Researcher: The target is a stress-response A/B barrel domain-containing protein from Lamiales, with this sequence: MEGEVKHILLAKFKQGITEDQIEEYIKQYANLVNLVPSMKSFSWGKDVSIENLNEGYTHIFESTFESTQGIADYISHPDHVQYANTLLPQLEKVLVVDYKPTKVHL

The starting design is a 93-residue minibinder: DLEDERLSRSDVRTAELMLRFYEYFLRRAEEGGSSEDEQLVEAARLMREFLRNILEAAARGDSSNLKLLFRFAVRFFRAFVALLEEEERRRRQ

Modelled complex:
Amino acid sequence: MEGEVKHILLAKFKQGITEDQIEEYIKQYANLVNLVPSMKSFSWGKDVSIENLNEGYTHIFESTFESTQGIADYISHPDHVQYANTLLPQLEKVLVVDYKPTKVHL
Amino acid sequence: DLEDERLSRSDVRTAELMLRFYEYFLRRAEEGGSSEDEQLVEAARLMREFLRNILEAAARGDSSNLKLLFRFAVRFFRAFVALLEEEERRRRQ
């Protein structure tokens, strides 16, 4: 039970989606922390890499769950499904990974 | 490009089967009144809507990211089935 799980979503929005629209989608994404009990935290950022290896993704979203069961509960939660219906059609591409962080003590 | 976004015939058939599954579940929930978990019923309605939109877009020849949307539809379906299996296990206890 010690392993939190990170849910990472990389996104590229379709052309024509404005910065104001993206800001609104991000606010709705963040609000899932308040609506979905298993979702413990949310943060996001824009890609700032300079190596031209980002595969075109522009936005990174990170959510934290207490377990893989927590992610399963999130995926099927009506508020998440409602939000996914709103967000996913706006994306040109998306990549999702889930992982349990390993601490490295050096 | 366009071919990477189109659904294969197999994808369309899979989407149709998943849609039939949601339709059957929802019909049974209506017949049973309030015996089903309301959260589960609402999730099924939204997942059905997501699938209908995919199939309608495919029928129009609209290629906008349908392969991506289909992959999420499969993810939704797997999560939904897992919840149903868990609920059935509880009822046997």
């Amino acid at each position: 039970m010690e392993g939190e799980v990170k849910h990472i979503l990389l996104a590229k929005f379709k052309q024509g989606i404005t910065e104001d629209q993206i800001e609104e989608y991000i606010k709705q994404y963040a609000n899932l922390v308040n609506l979905v009990p298993s979702m413990k935290s949310f943060s996001w950022g824009k890609d700032v890499s300079i190596e031209n290896l980002n595969e075109g993704y522009t936005h990174i979203f990170e959510s934290t769950f207490e377990s893989t069961q927590g992610i399963a509960d999130y995926i099927s939660h009506p508020d998440h499904v409602q939000y996914a219906n709103t967000l996913l059609p706006q994306l040109e591409k998306v990549l999702v990974v889930d992982y349990k962080p390993t601490k490295v003590h050096l | 490009d366009l071919e990477d976004e189109r659904l294969s015939r197999s994808d369309v058939r899979t989407a149709e089967l998943m849609l039939r599954f949601y339709e059957y579940f929802l019909r049974r929930a209506e017949e049973g009144g309030s015996s089903e978990d309301e959260q589960l019923v609402e999730a099924a309605r939204l997942m059905r809507e997501f699938l209908r939109n995919i199939l309608e877009a495919a029928a129009r020849g609209d290629s906008s990211n349908l392969k991506l949307l289909f992959r999420f539809a499969v993810r939704f379906f797997r999560a939904f089935v897992a919840l149903l299996e868990e609920e059935e296990r509880r009822r046997r206890q």

How does it sit on the target?

Modeller: The structures and outcomes here are all computed from predictions of the interface, not measured. In the binder's second helix, Gln39, Glu42, Ala43 and Leu46 gather around target Pro78, while Met47 and Phe50 extend the contact toward target Val81 and Leu88. In the following loop, Ser64 and Asn65 meet target Lys14. The binder's third helix lays Leu68, Leu69 and Phe72 across the patch around target Leu88 and Val94, and its Arg75 forms a salt bridge with target Asp98.

Researcher: Taking that as the parent sequence, what comes of swapping binder methionine 47 to glutamine, in the second helix?

Modeller: The swap is predicted to impair binding. Met47 lies against target Ser76 and Val81, whereas glutamine keeps only Val81. Binder Ala43, Phe50 and Leu68 also lose touch with target Pro78, Leu88 and Lys93, respectively. A polar amide is probably a poorer neighbour for the valine.

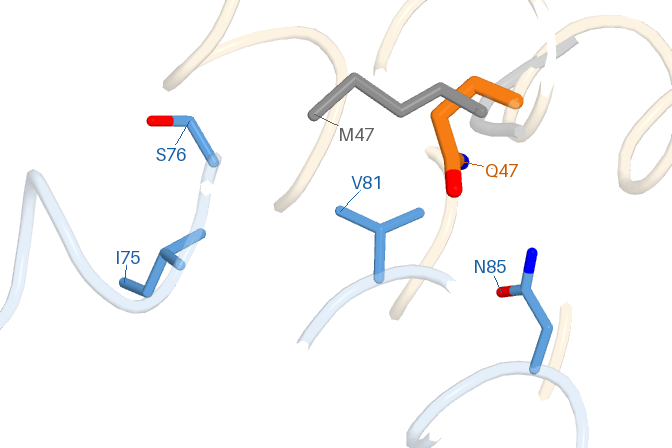
Binder methionine 47 to glutamine, with the old side chain gray, the new one orange, and target Ile75, Ser76, Val81 and Asn85 blue. Here and below, any dashes link polar atoms that lie close in one sampled model; the discussion ignores those that don't recur across predictions.

Researcher: What about leucine 46 to alanine, with leucine 69 to tyrosine and leucine 84 to alanine in the binder's third helix?

Modeller: That design is predicted to bind far worse, and the model cannot place it reliably. Leu46 covers target Pro78, Val81 and Gln82 in the parent sequence, Leu69 meets target Leu88 and Pro89, and Leu84 has no consistent partner. Lost packing at 46 or crowding at 69 could be responsible, but the swaps are not separated.

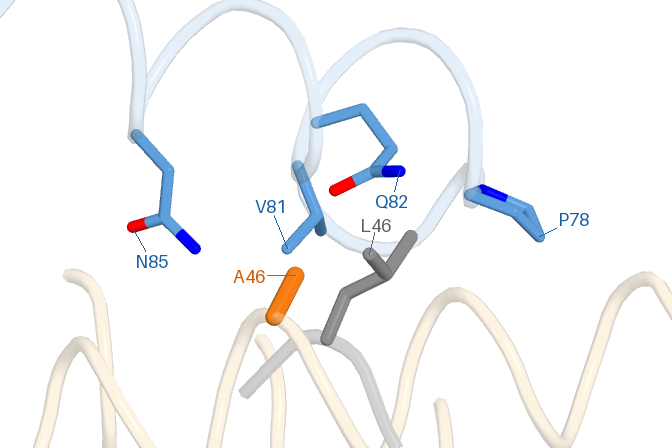
Binder leucine 46 to alanine, beside target Pro78, Val81, Gln82 and Asn85.

Researcher: And binder glutamine 39 to isoleucine with leucine 68 to tyrosine?

Modeller: A large predicted loss. Gln39 rests on target Pro78, and Leu68 on the target strand at Lys93 and Val94. Tyrosine may be too bulky there, though without a dependable new arrangement either swap could be the cause.

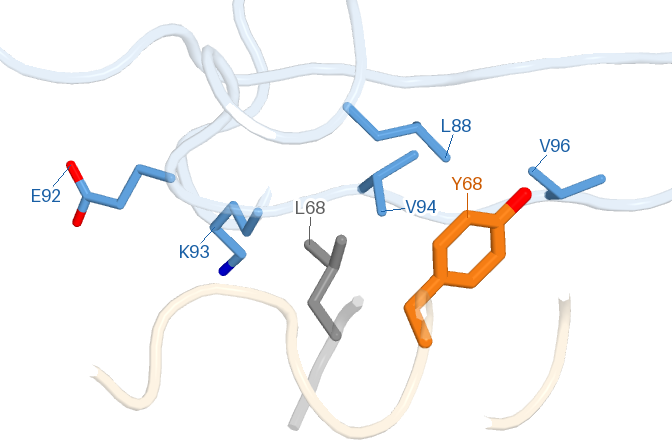
Binder leucine 68 to tyrosine, with target Leu88, Lys93, Val94 and Val96.

Researcher: How does glutamate 86 to leucine fare, late in the binder's third helix?

Modeller: It is less likely to bind, by the model. Glu86 only grazes target Gln69, and the leucine design has an uncertain placement. So faint a contact does not explain the loss.

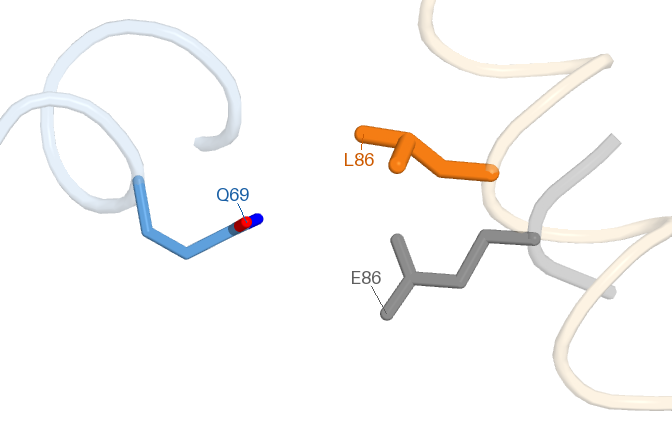
Binder glutamate 86 to leucine, near target Gln69.

Researcher: In the binder's loop, what does asparagine 65 to leucine do?

Modeller: It is predicted to impair binding severely. Asn65 leans on target Lys14 and hydrogen-bonds to the backbone of target Leu88 and Leu91. A leucine side chain cannot make those bonds, which may be why no convincing complex emerges.

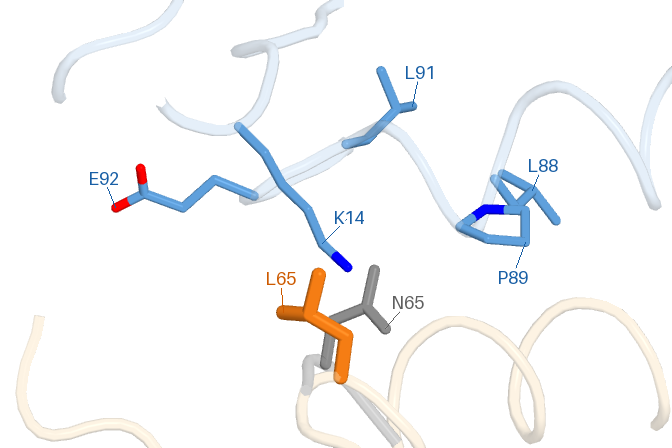
Binder asparagine 65 to leucine, among target Lys14, Leu88, Pro89 and Leu91.

Researcher: And phenylalanine 76 to glycine, midway along the binder's third helix?

Modeller: This design is predicted to bind more weakly, and its position is unresolved. The Phe76 ring sits against target His80 and Ala84. Glycine removes that surface and tends to destabilize helices, so both effects may contribute.

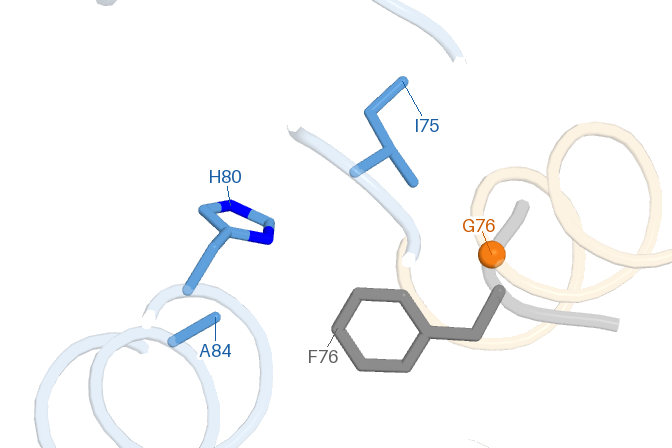
Binder phenylalanine 76 to glycine, facing target Ile75, His80 and Ala84.

Researcher: Suppose the binder's second helix takes glutamine 39 to glutamate, leucine 46 to isoleucine and methionine 47 to leucine.

Modeller: Together they give a predicted loss. Glu39 only brushes target His77 and Pro78. Ile46 keeps leucine's packing but loses a backbone hydrogen bond to target Asn85, and Leu47 retains target Val81 without Ser76. Elsewhere, binder Phe50 leaves target Leu88, binder Leu68 leaves target Lys93, and binder Leu83 shifts from target Ser76 to Asp73. Even conservative swaps seem able to disturb the wider fit.

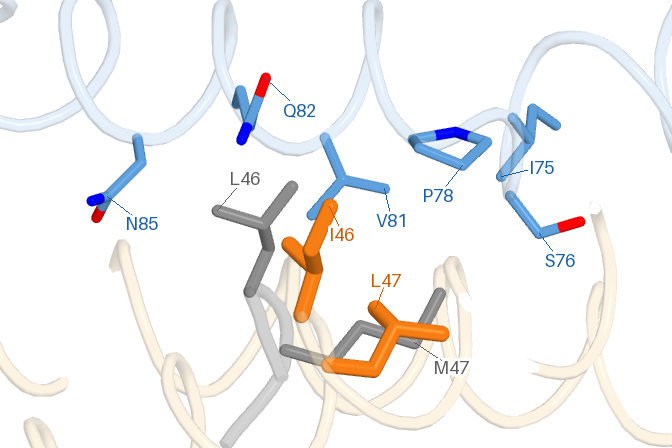
Binder leucine 46 to isoleucine and methionine 47 to leucine, with target Ser76, Pro78, Val81, Gln82 and Asn85.

Researcher: What of binder leucine 46 to threonine, leucine 68 to methionine and leucine 83 to threonine?

Modeller: The design is predicted to bind worse. Those leucines meet the target around Pro78, Val94 and Ser76, respectively, and their replacements cannot be located with confidence. Threonine offers less nonpolar surface and favors helices less, which might matter, but no single swap can be blamed.

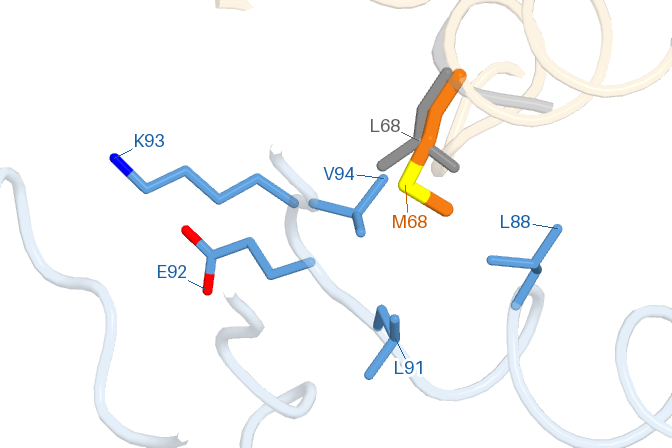
Binder leucine 68 to methionine, beside target Leu88, Leu91, Lys93 and Val94.

Researcher: And leucine 83 to valine, in the binder's third helix?

Modeller: That is predicted to improve binding. Where leucine meets target Ser76, valine meets target Ala72, and binder Ala79 now reaches that alanine too. The shorter nonpolar side chain may let the helices settle closer. This design replaces the starting one as the parent sequence.

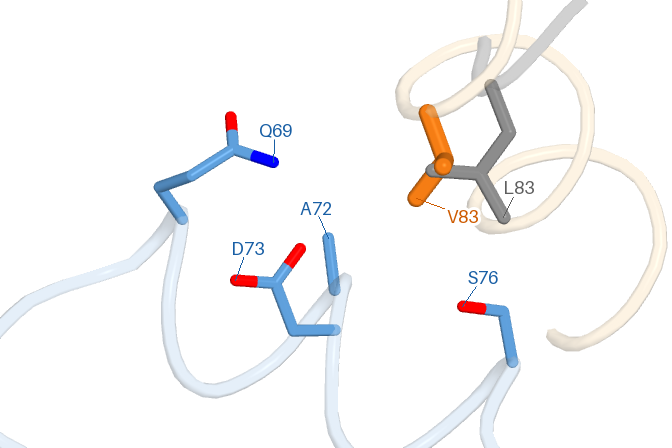
Binder leucine 83 to valine, with target Gln69, Ala72, Asp73 and Ser76.

Researcher: From there, what does binder methionine 47 to phenylalanine do?

Modeller: Predicted binding is essentially unchanged. The ring keeps methionine's contacts with target Ser76 and Val81. Binder Phe76 trades target His80 and Ala84 for Leu88, and binder Ala43 loses target Pro78. The extra bulk appears to be accommodated without benefit, and the swap is not kept.

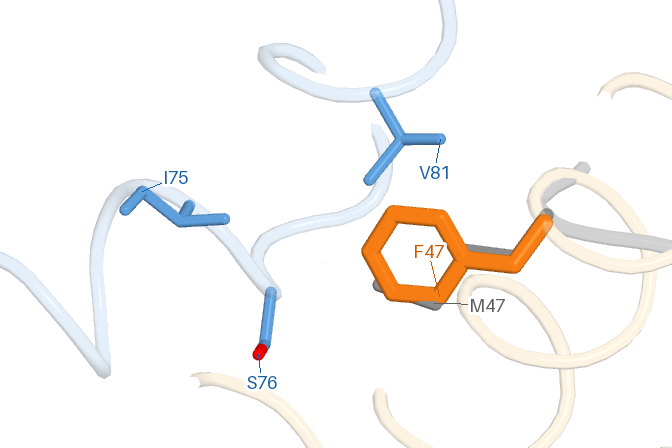
Binder methionine 47 to phenylalanine, near target Ile75, Ser76 and Val81.

Researcher: How about binder methionine 47 to isoleucine with phenylalanine 76 to methionine?

Modeller: This design is predicted to bind more tightly. Ile47 keeps target Val81 and gives up Ser76. Phe76 touches target Ile75, His80 and Ala84 in the parent sequence, while Met76 touches Ile75 and Val81. Both new side chains thus converge on that valine from different helices, perhaps making a snugger hydrophobic cluster. Neither earns the credit alone, and both join the parent sequence.

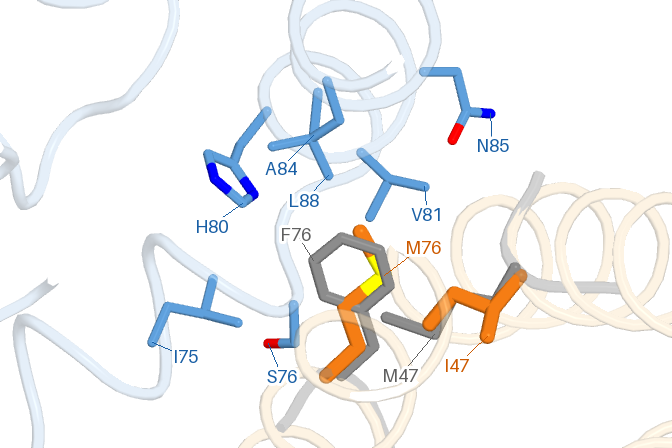
Binder phenylalanine 76 to methionine and methionine 47 to isoleucine, around target Ile75, Ser76, His80, Val81 and Ala84.

Researcher: What follows from swapping that methionine 76 to lysine?

Modeller: Binding is predicted to weaken. Methionine's packing against target Ile75 and Val81 gives way to glancing contacts with target Ile75, Ala84, Asn85 and Leu88. Binder Gln39 and Leu68 also lose their current contacts with target His77 and Leu91, respectively. Lysine is similarly long and flexible, so its charge is the likely difficulty in this nonpolar patch.

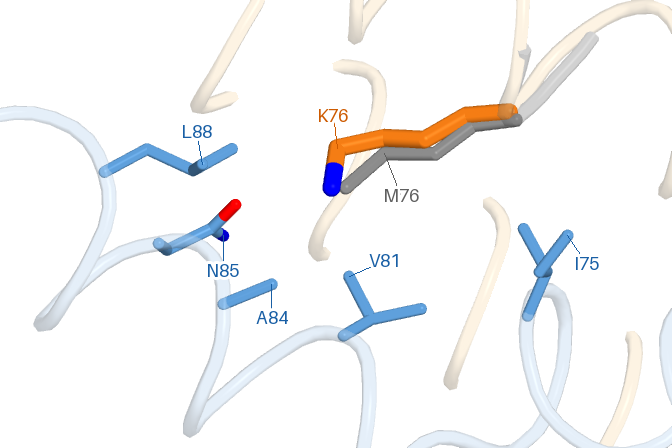
Binder methionine 76 to lysine, with target Ile75, Val81, Ala84, Asn85 and Leu88.

Researcher: And alanine 43 to tryptophan with phenylalanine 50 to arginine, in the binder's second helix?

Modeller: The model makes this design far less likely to bind and finds no trustworthy placement. Ala43 sits against target Pro78, where tryptophan may not fit. Phe50 lies on target Asn85, and arginine would replace its ring with a charged group. Either change could account for the result.

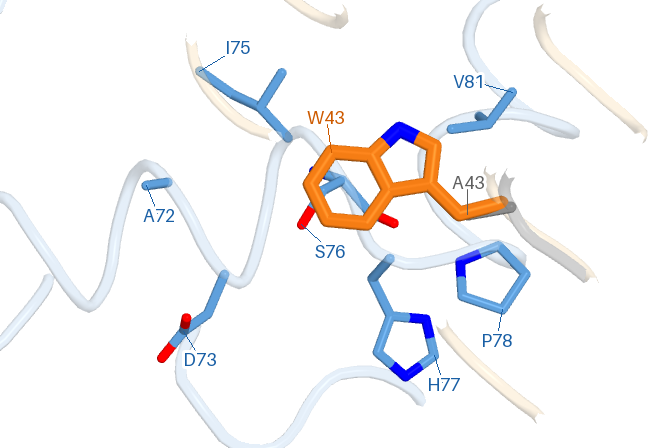
Binder alanine 43 to tryptophan, laid onto the parent sequence's pose near target Ser76, His77, Pro78 and Val81.

Researcher: What about binder phenylalanine 50 to tyrosine?

Modeller: It is predicted to bind about equally well. Either ring rests against target Asn85, suggesting the hydroxyl adds little. Binder Ser64 loses its hydrogen bond to target Lys14 with no evident net cost. The parent sequence keeps Phe50.

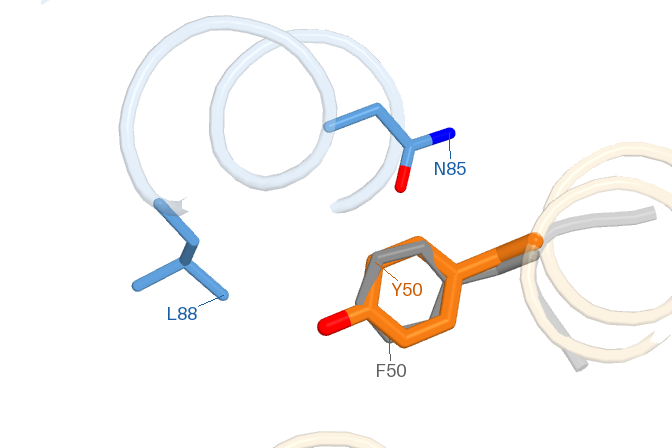
Binder phenylalanine 50 to tyrosine, beside target Asn85 and Leu88.

Researcher: In the binder's third helix, what of leucine 68 to phenylalanine, alanine 82 to asparagine and valine 83 to serine?

Modeller: They bring a large predicted loss. Leu68 by now contacts target Leu88, Leu91, Lys93 and Val94, and phenylalanine drops Lys93. Asn82 hydrogen-bonds to target Gln69, which alanine only skims, and Ser83 exchanges packing on target Ala72 for a hydrogen bond to Ser76. Binder Phe72 gains target His80 but loses Val94, while binder Asn65 loses target Lys14 and its bond to the Leu88 backbone. The new hydrogen bonds apparently cannot offset the disrupted packing.

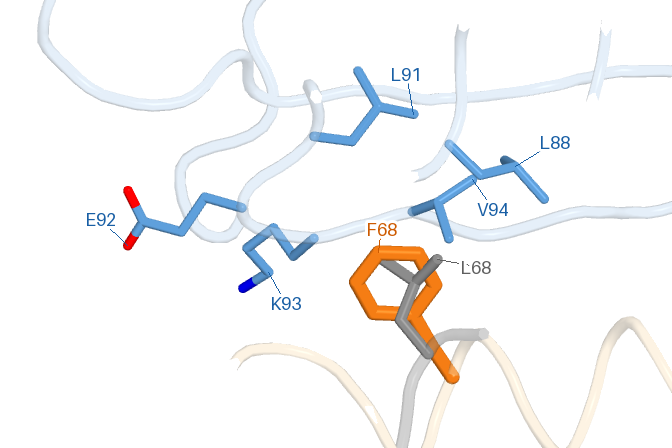
Binder leucine 68 to phenylalanine, against target Leu88, Leu91, Lys93 and Val94.

Researcher: And serine 64 to aspartate, asparagine 65 to serine and leucine 68 to isoleucine, where the binder's loop enters that helix?

Modeller: The combination is predicted to bind better. Asp64 turns serine's hydrogen bond with target Lys14 into a salt bridge. Ser65 hydrogen-bonds to the same lysine, giving up asparagine's bonds to the target backbone. Ile68 keeps target Leu88 and Val94 while releasing Leu91 and Lys93. Better pairing with the lysine's positive charge may outweigh the lost contacts, though no swap is isolated. All are carried forward.

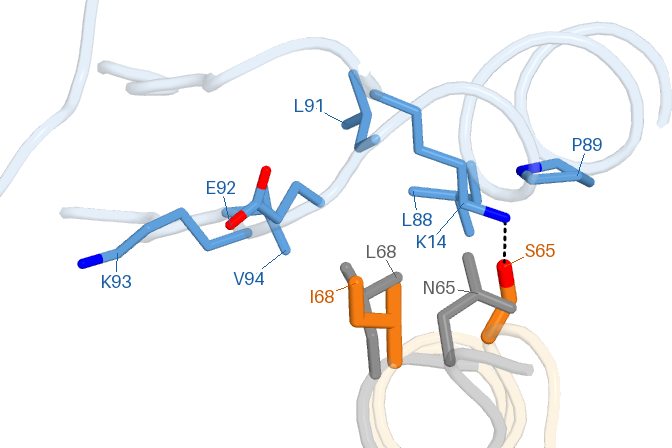
Binder leucine 68 to isoleucine and asparagine 65 to serine, with target Lys14, Leu88, Leu91, Lys93 and Val94.

Researcher: Which design is best overall?

Modeller: That one, which is predicted to bind far better than the start and has a confidently modelled interface. It carries Ile47, Asp64, Ser65, Ile68, Met76 and Val83: DLEDERLSRSDVRTAELMLRFYEYFLRRAEEGGSSEDEQLVEAARLIREFLRNILEAAARGDSDSLKILFRFAVRMFRAFVAVLEEEERRRRQ

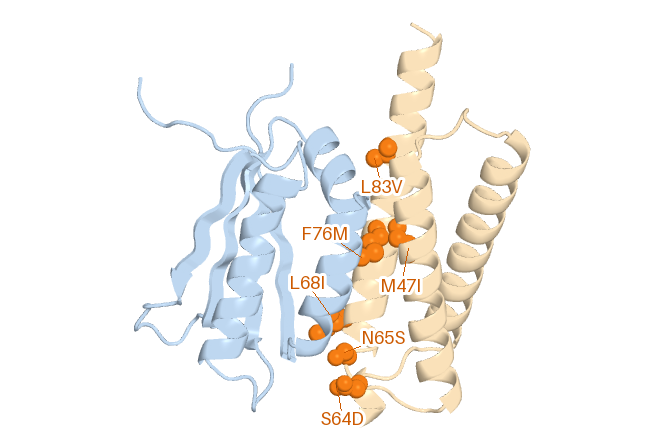
The whole final complex, with the target pale blue, the binder pale orange and side chains that differ from the start as orange spheres.

Researcher: What does this target want from a binder?

Modeller: The predictions favor a nonpolar face with polar partners at its edges. Binder Leu46, Ile47 and Met76 surround target Val81, with Ala43 beside target Pro78 and an aromatic ring at 50 on target Asn85. Binder Ile68, Leu69 and Phe72 cover the patch around target Leu88 and Val94, while compact Ala79 and Val83 meet target Ala72. At the edges, binder Asp64 and Ser65 pair with target Lys14. Binder Arg75 keeps its salt bridge to target Asp98, though no swap tests it.

The predictions argue against glutamine at binder position 47, glycine or lysine at 76, and leucine at 65 or 86. Less certainly, since those swaps come in groups, they disfavor a bulky residue at 43, a small one at 46, aromatic rings at 68 and polar side chains at 83. They favor nonpolar side chains sized to fit, and hydrogen bonds or salt bridges that leave the central packing in place.